The starting design was a 66-residue minibinder that lay with its strands across its target, a 4'-phosphopantetheinyl transferase domain-containing protein from Muribaculaceae.

Target: MTELTAGCCRLYLCPVPDTAGSRRDCEKAAVESLIAQALGEGMELTHSPEGAPSVSGHPDLRISISHSTNHCLLAVGNSPHINIGVDIESPRPQLLRVAQRFLTPAEEDSANRCGDETLKLGLLLKYWTAKEAVYKAALTPGLALKEIHITPDFTSAQARGSKFSLFWHSLPAGETIALACLEP

Starting design: ELTLEDLFRNFSIERVEVFFDDDGNITLRLRLRDRRDGSTRRVFVFIEYVDDGRFTALVADFSYDF

Predicted complex (target, then binder):
């Protein structure tokens, strides 16, 4: 288990084990292991009707969970009053085909200024990862990805009158982590 | 990466939200339940209408916590 610090959160990261059994069972075991190590034994993961994760009997704990091909990521908020969301992503060439479907016009213009397709894909991955993190932190049913506006420096986002601070980690295998924290 | 074949084989669709963008293109936000262990995840399907009536789709998001 690797611990990272970002903004209003502690981030806990572990590999998804490549053991016998289904990939889904491995991911579930990795999440349960992270919860036990980060929060203590006997902590039980539950979900809201909307699917957002929580810890049974601990409504004031703010958590967010994400998986990549290689890792399970748990974010634990330092405060019960700040909504948080995390996302971890590997590069996805498919983002090039659908950029205009999740980007605002200004974001699309920024991405299209990249002359190099590899550089453009890296930028699209940052936009996607940020918007997924913000969506989780926003807890707003029906929020579309195009309604989430990411600043050009990737430090801030805005959606429906709410503002979010963004924090980033890059992993050696090319994975990108975004953390979104709702600002008061 | 989740394919449409994997989606129908291993998952049931619990919730569908339909969105239209300014160009009239459809985005689906799906909540899927894995039939094997009861876990859920969120999947986005971006449907692009092309002049010949075909669709393209990107399936994204593998969050086990949804």
């Amino acid at each position: 288990m690797t611990e990272l610090t970002a903004g209003c959160c502690r981030l806990y990261l572990c590999p998804v084990p490549d053991t016998a059994g289904s990939r889904r069972d491995c991911e579930k075991a990795a999440v349960e292991s992270l919860i036990a190590q980060a929060l203590g034994e006997g902590m039980e993961l539950t979900h809201s009707p909307e699917g957002a994760p929580s810890v049974s009997g601990h409504p004031d704990l703010r958590i967010s969970i994400s998986h990549s091909t290689n890792h399970c990521l748990l974010a634990v908020g330092n405060s019960p009053h700040i909504n948080i969301g995390v996302d971890i992503e590997s590069p996805r060439p498919q983002l090039l085909r659908v950029a205009q479907r999740f980007l605002t016009p200004a974001e699309e213009d920024s991405a299209n200024r990249c002359g190099d397709e590899t550089l453009k894909l890296g930028l699209l991955l940052k936009y996607w990862t940020a918007k997924e993190a913000v969506y989780k932190a926003a807890l707003t049913p029906g929020l579309a990805l195009k309604e989430i506006h990411i600043t050009p420096d990737f430090t801030s986002a805005q959606a429906r009158g709410s503002k979010f601070s963004l924090f980033w980690h890059s992993l050696p295998a090319g994975e990108t982590i975004a953390l979104a924290c709702l600002e008061p | 990466e989740l394919t449409l074949e994997d989606l129908f084989r291993n998952f049931s669709i619990e919730r569908v939200e339909v969105f239209f963008d300014d160009d009239g293109n459809i985005t689906l936000r799906l909540r899927l339940r894995d039939r094997r262990d009861g876990s859920t995840r969120r999947v986005f399907v971006f449907i692009e209408y092309v002049d010949d009536g075909r669709f393209t789709a990107l399936v994204a998001d593998f969050s086990y916590d949804f």

The binder's third strand set Phe44 and Phe46 against target Trp128, while Asp21, Thr27 and the backbones of Ile26 and Ile47 gathered around target Arg101. Its fourth strand ran past target Gln94 and Val98, and its tail reached target His47 and His67. All structures and binding effects here were predicted by computation, and none was measured.

## Candidate 1: D21W/I26D

D21W/I26D was predicted to impair binding severely, and no reliable pose emerged. In the parent, the best design so far, binder Asp21 formed a salt bridge with target Arg101, and the Ile26 backbone hydrogen-bonded to the same residue. Tryptophan cannot keep that bridge, and aspartate suits a strand poorly, so either mutation could have been responsible.

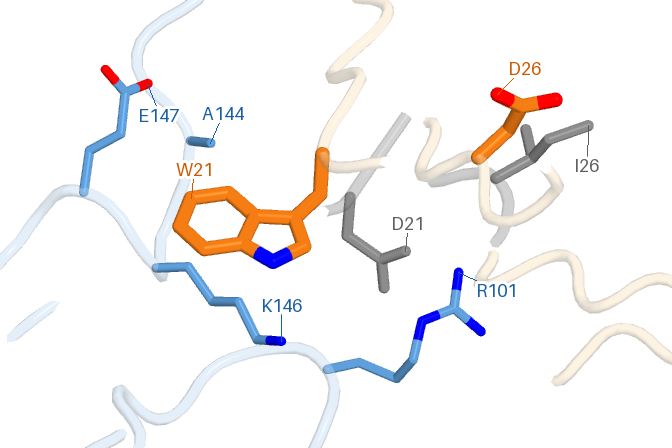
D21W/I26D near target Arg101 and Ala144, with old side chains in gray, new ones in orange and target residues in blue. Throughout, dashed lines are the polar contacts of just the one model drawn; a bond that most other predictions lack is treated as absent in the text.

## Candidate 2: D37E

With D37E, predicted affinity was far lower. Binder Asp37 sat in a loop near the similarly charged target Asp25. Glutamate keeps the charge and reaches farther, perhaps worsening repulsion, but the variant could not be placed with confidence, and the contacts hardly explained so large an effect.

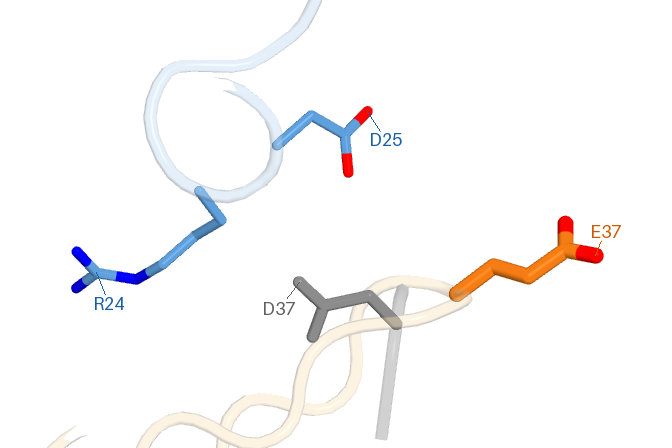
D37E overlaid on the parent's pose, near target Arg24 and Asp25.

## Candidate 3: F46E/I47Y/Y64E

F46E/I47Y/Y64E gave much lower predicted affinity and an uncertain placement. Binder Phe46 had rested against target Val98, Arg101 and Trp128, the Ile47 backbone had bonded to Arg101, and Tyr64 had lain against target Lys28 and His67. Exchanging two aromatic rings for charges plausibly cost packing, although no mutation was isolated.

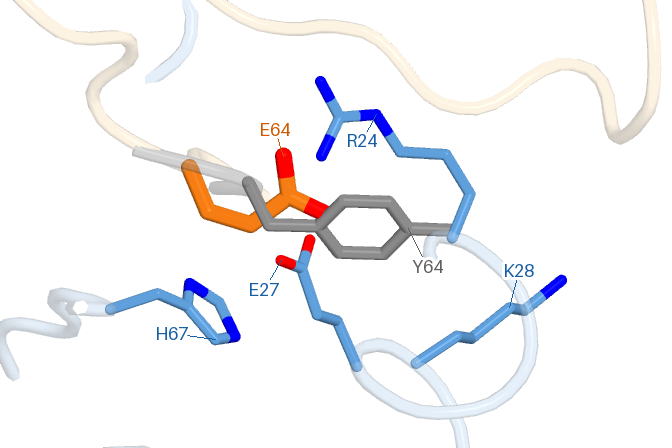
Y64E overlaid on the parent's pose, near target Lys28 and His67.

## Candidate 4: L58D/A60M/D65S

L58D/A60M/D65S was predicted to improve binding and became the parent. On the binder's fourth strand, Leu58 had touched target Gln94 and Val98; aspartate kept the Val98 contact and formed a salt bridge with target Arg97. Ala60 had met only target Trp128, whereas the longer methionine also reached Gln94 and Leu95.

In the tail, Ser65 gave up aspartate's backbone hydrogen bond to target His47 and merely grazed target Ile65, Ser66, His67 and Lys136. The new bridge and broader packing were plausible sources of the gain, but the credit could not be divided.

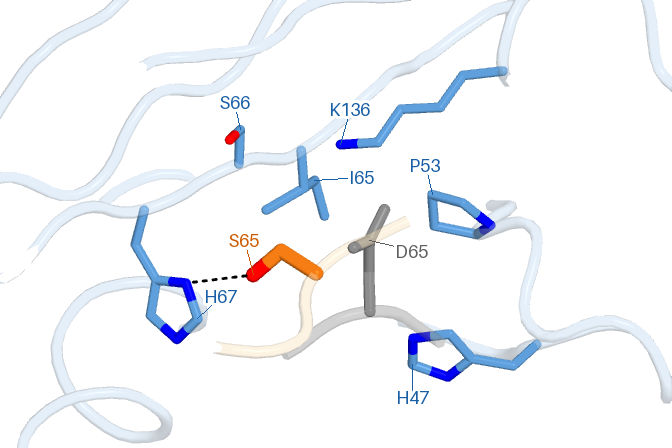
D65S among target His47, Pro53, Ile65, Ser66, His67 and Lys136.

## Candidate 5: F62Y

F62Y left predicted affinity about the same, so the parent stayed. Binder Phe62 had leaned on target Glu89 and Trp128, while tyrosine found no lasting contact. Binder Asp61 gained a salt bridge with target Arg92, and binder Arg42 lost one with target Glu132, so the changes may have offset one another.

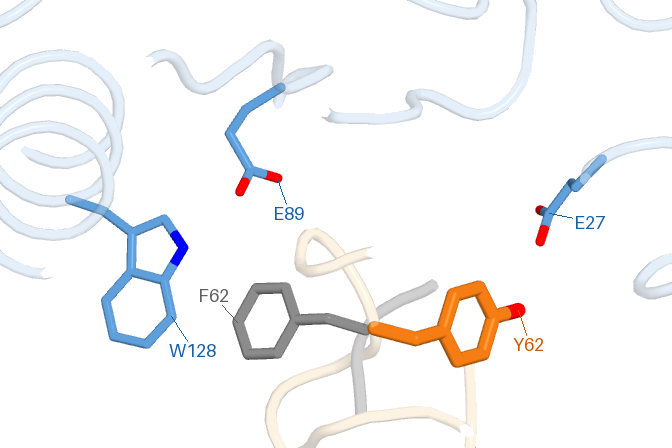
F62Y near target Glu89 and Trp128.

## Candidate 6: F19K/R29Y/M60N

Predicted affinity was far lower for F19K/R29Y/M60N, which had no dependable pose. Binder Phe19 had covered the target loop from Gly142 to Ala144, Arg29 had paired with target Glu132 and touched Tyr135, and Met60 had met target Gln94, Leu95 and Trp128. Making two nonpolar side chains polar while removing a bridging charge probably disturbed several patches at once.

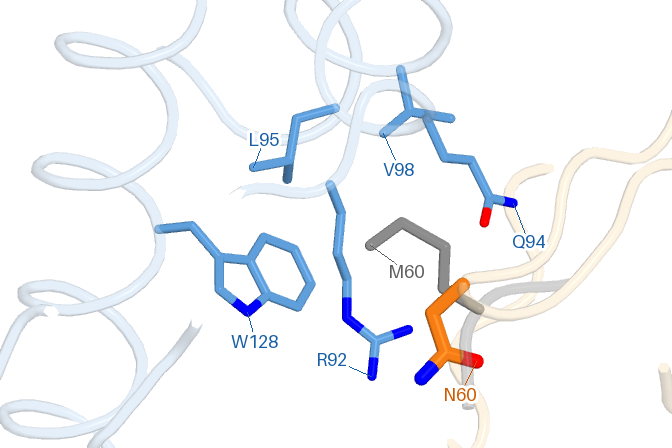
M60N overlaid on the parent's pose, near target Gln94, Leu95 and Trp128.

## Candidate 7: F19M/I26K/F46E

F19M/I26K/F46E was predicted to impair binding greatly, leaving its position on the target unresolved. Methionine kept binder position 19 nonpolar, but Lys26 put a positive charge where the backbone had bonded to target Arg101. Glu46 again replaced the ring beside target Val98 and Trp128. Positions 26 and 46 had each now featured in two large losses, though never alone.

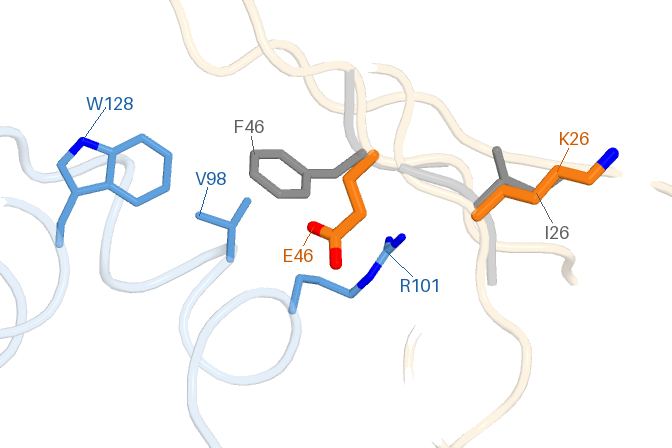
F46E and I26K overlaid on the parent's pose, near target Val98, Arg101 and Trp128.

## Candidate 8: D61T

D61T gave higher predicted affinity and was carried forward. Binder residue 61 made a backbone hydrogen bond to target Arg92 both before and after, so the contacts did not explain the gain. Threonine is beta-branched and favors strands more than aspartate does, which may have steadied the fourth strand.

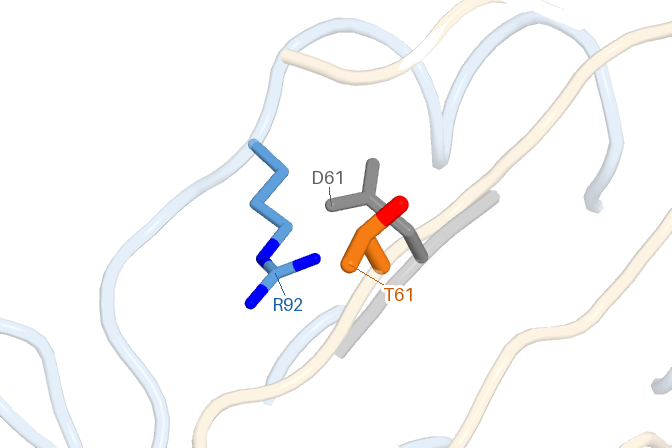
D61T beside target Arg92.

## Candidate 9: D22E/D58L

For D22E/D58L, predicted affinity was much lower, with no trustworthy pose. Binder Asp22, in a loop, had no stable target contact, whereas Asp58 had paired with target Arg97. Losing that bridge was the likelier cause, although the starting design had accommodated Leu58 and an effect of Glu22 could not be excluded.

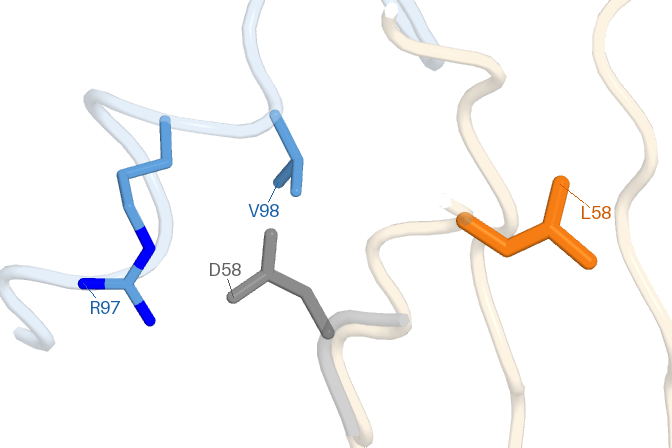
D58L overlaid on the parent's pose, near target Arg97 and Val98.

## Candidate 10: E48Q

E48Q made little difference to predicted affinity and was not kept. Binder Glu48, on the third strand, had only brushed target Arg101, and glutamine formed a hydrogen bond to it. That bond may simply have replaced a loose attraction between opposite charges.

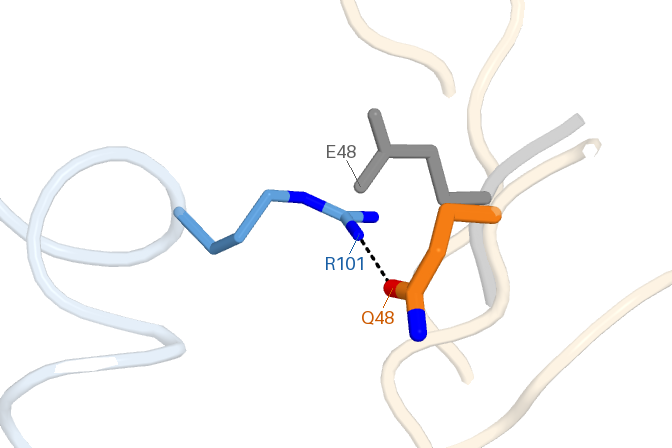
E48Q beside target Arg101.

## Candidate 11: R41N

Predicted affinity was essentially unchanged by R41N, and the parent remained. Neither side chain at this third-strand position held a persistent target contact. Binder Arg29 traded its bridge with target Glu132 for a hydrogen bond to the target's Leu143 backbone, and binder Arg42 lost its bridge with target Glu89, without evident cost.

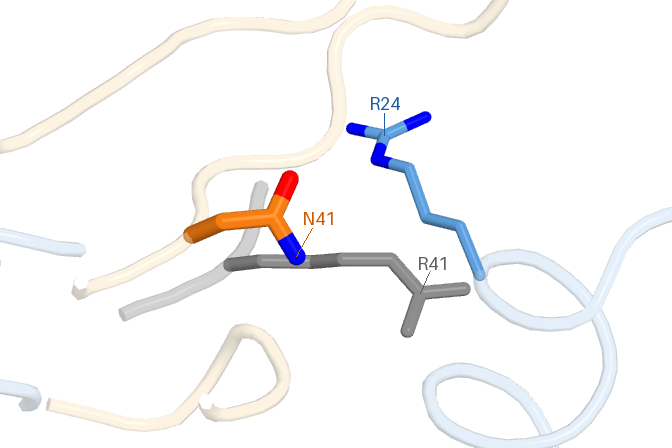
R41N near target Arg24.

## Candidate 12: F19M

F19M alone was predicted neither to improve nor to impair binding, and was set aside. Methionine retained the binder's contacts with target Leu143 and Ala144 but not Gly142. A flexible nonpolar side chain apparently sufficed here, which pointed toward I26K, F46E or both as the cause of candidate 7's loss.

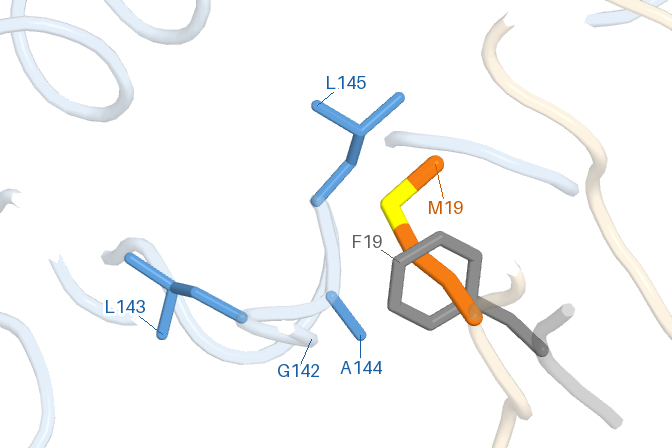
F19M against the target loop around Gly142, Leu143 and Ala144.

## Candidate 13: R41E/D58N

R41E/D58N was predicted to impair binding. Binder Glu41 gained a salt bridge with target Arg24, but Asn58 lost aspartate's bridge with target Arg97 and made only faint contact with Arg97 and Val98. Binder Ser39 also lost touch with Arg24. Since asparagine resembles aspartate in size, this result and candidate 9 suggested that the charge at 58 mattered, though neither tested it alone.

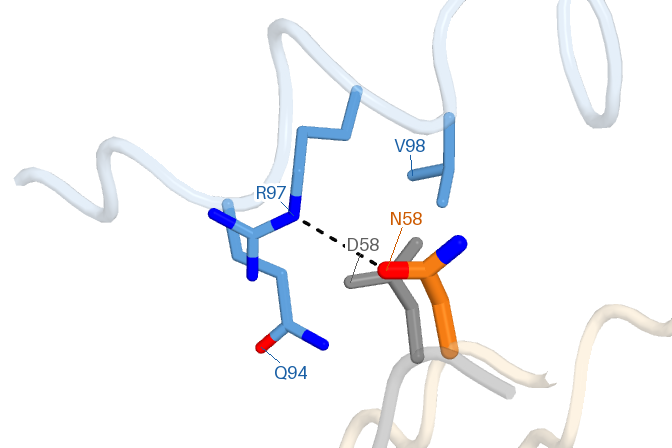
D58N near target Gln94, Arg97 and Val98.

## Candidate 14: E17V

With E17V, predicted affinity held roughly level, and the parent was retained. Binder Glu17, on the first strand, had hydrogen-bonded to target Tyr135 and the Gly142 backbone; valine just skimmed Gly142. A new bridge from binder Glu1 to target Arg97 and a hydrogen bond from binder Asp58 to target Gln94 may have compensated.

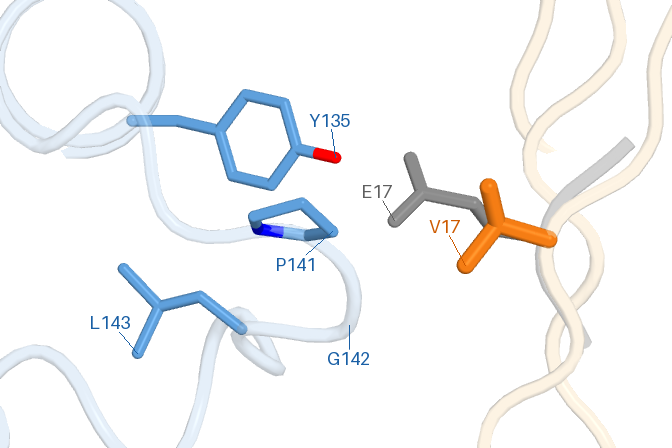
E17V near target Tyr135 and Gly142.

## Candidate 15: S39T/T61V

S39T/T61V gave far higher predicted affinity and became the parent. Binder Thr39 rested against target Arg24 as serine had, and Val61 kept the backbone bond to target Arg92. Elsewhere, binder Glu17 gained packing with target Tyr135 and binder Arg41 bridged to target Glu27, while Met60 left target Trp128.

The mutated residues' own contacts did not explain the gain. Both substitutions favor strands, so a better-organized sheet was a reasonable inference, with neither mutation separately credited.

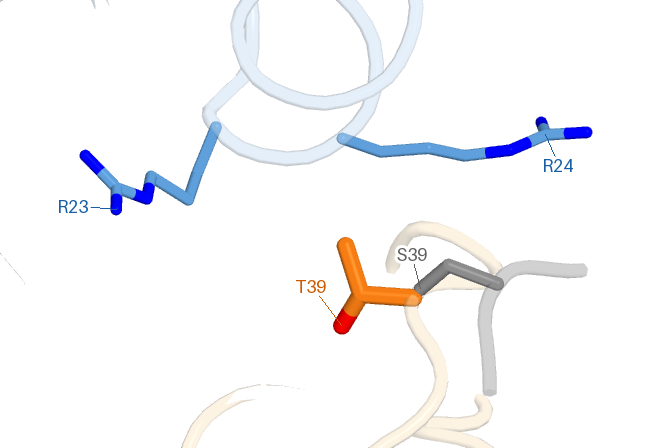
S39T near target Arg23 and Arg24.

## What the predictions favored

Candidate 15 was the best design overall. It carried S39T/L58D/A60M/D61V/D65S, with a confidently modelled interface and far higher predicted affinity than the start.

Final design: ELTLEDLFRNFSIERVEVFFDDDGNITLRLRLRDRRDGTTRRVFVFIEYVDDGRFTADVMVFSYSF

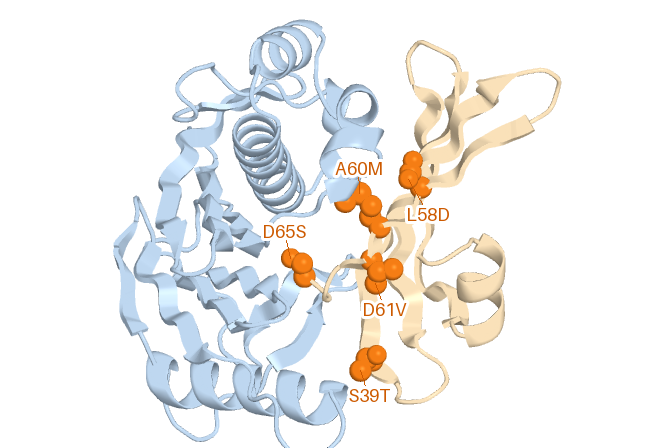
The final complex, with the target in pale blue, the binder in pale orange and side chains that differ from the start as orange spheres.

The predictions favored a binder with aromatic rings at 44 and 46 against target Trp128, and nonpolar side chains at 19, against target Leu143 and Ala144, and at 60, beside target Leu95. Around these, charges were matched: binder Asp21 with target Arg101, Asp58 with target Arg97, and Arg29 and Arg42 with the target's acidic patch around Glu132. Backbone bonds to target Arg101, Gln94 and Arg92 held the strands, and the best design had beta-branched residues at binder positions 39 and 61.

Binder positions 17, 41, 48 and 62 tolerated the single substitutions tried, without predicted gain. The predictions argued against glutamate at 37 and, less cleanly because the mutations came in groups, against charges at 26 or 46, polar residues at 19 or 60, and removing the acid at 21 or 58.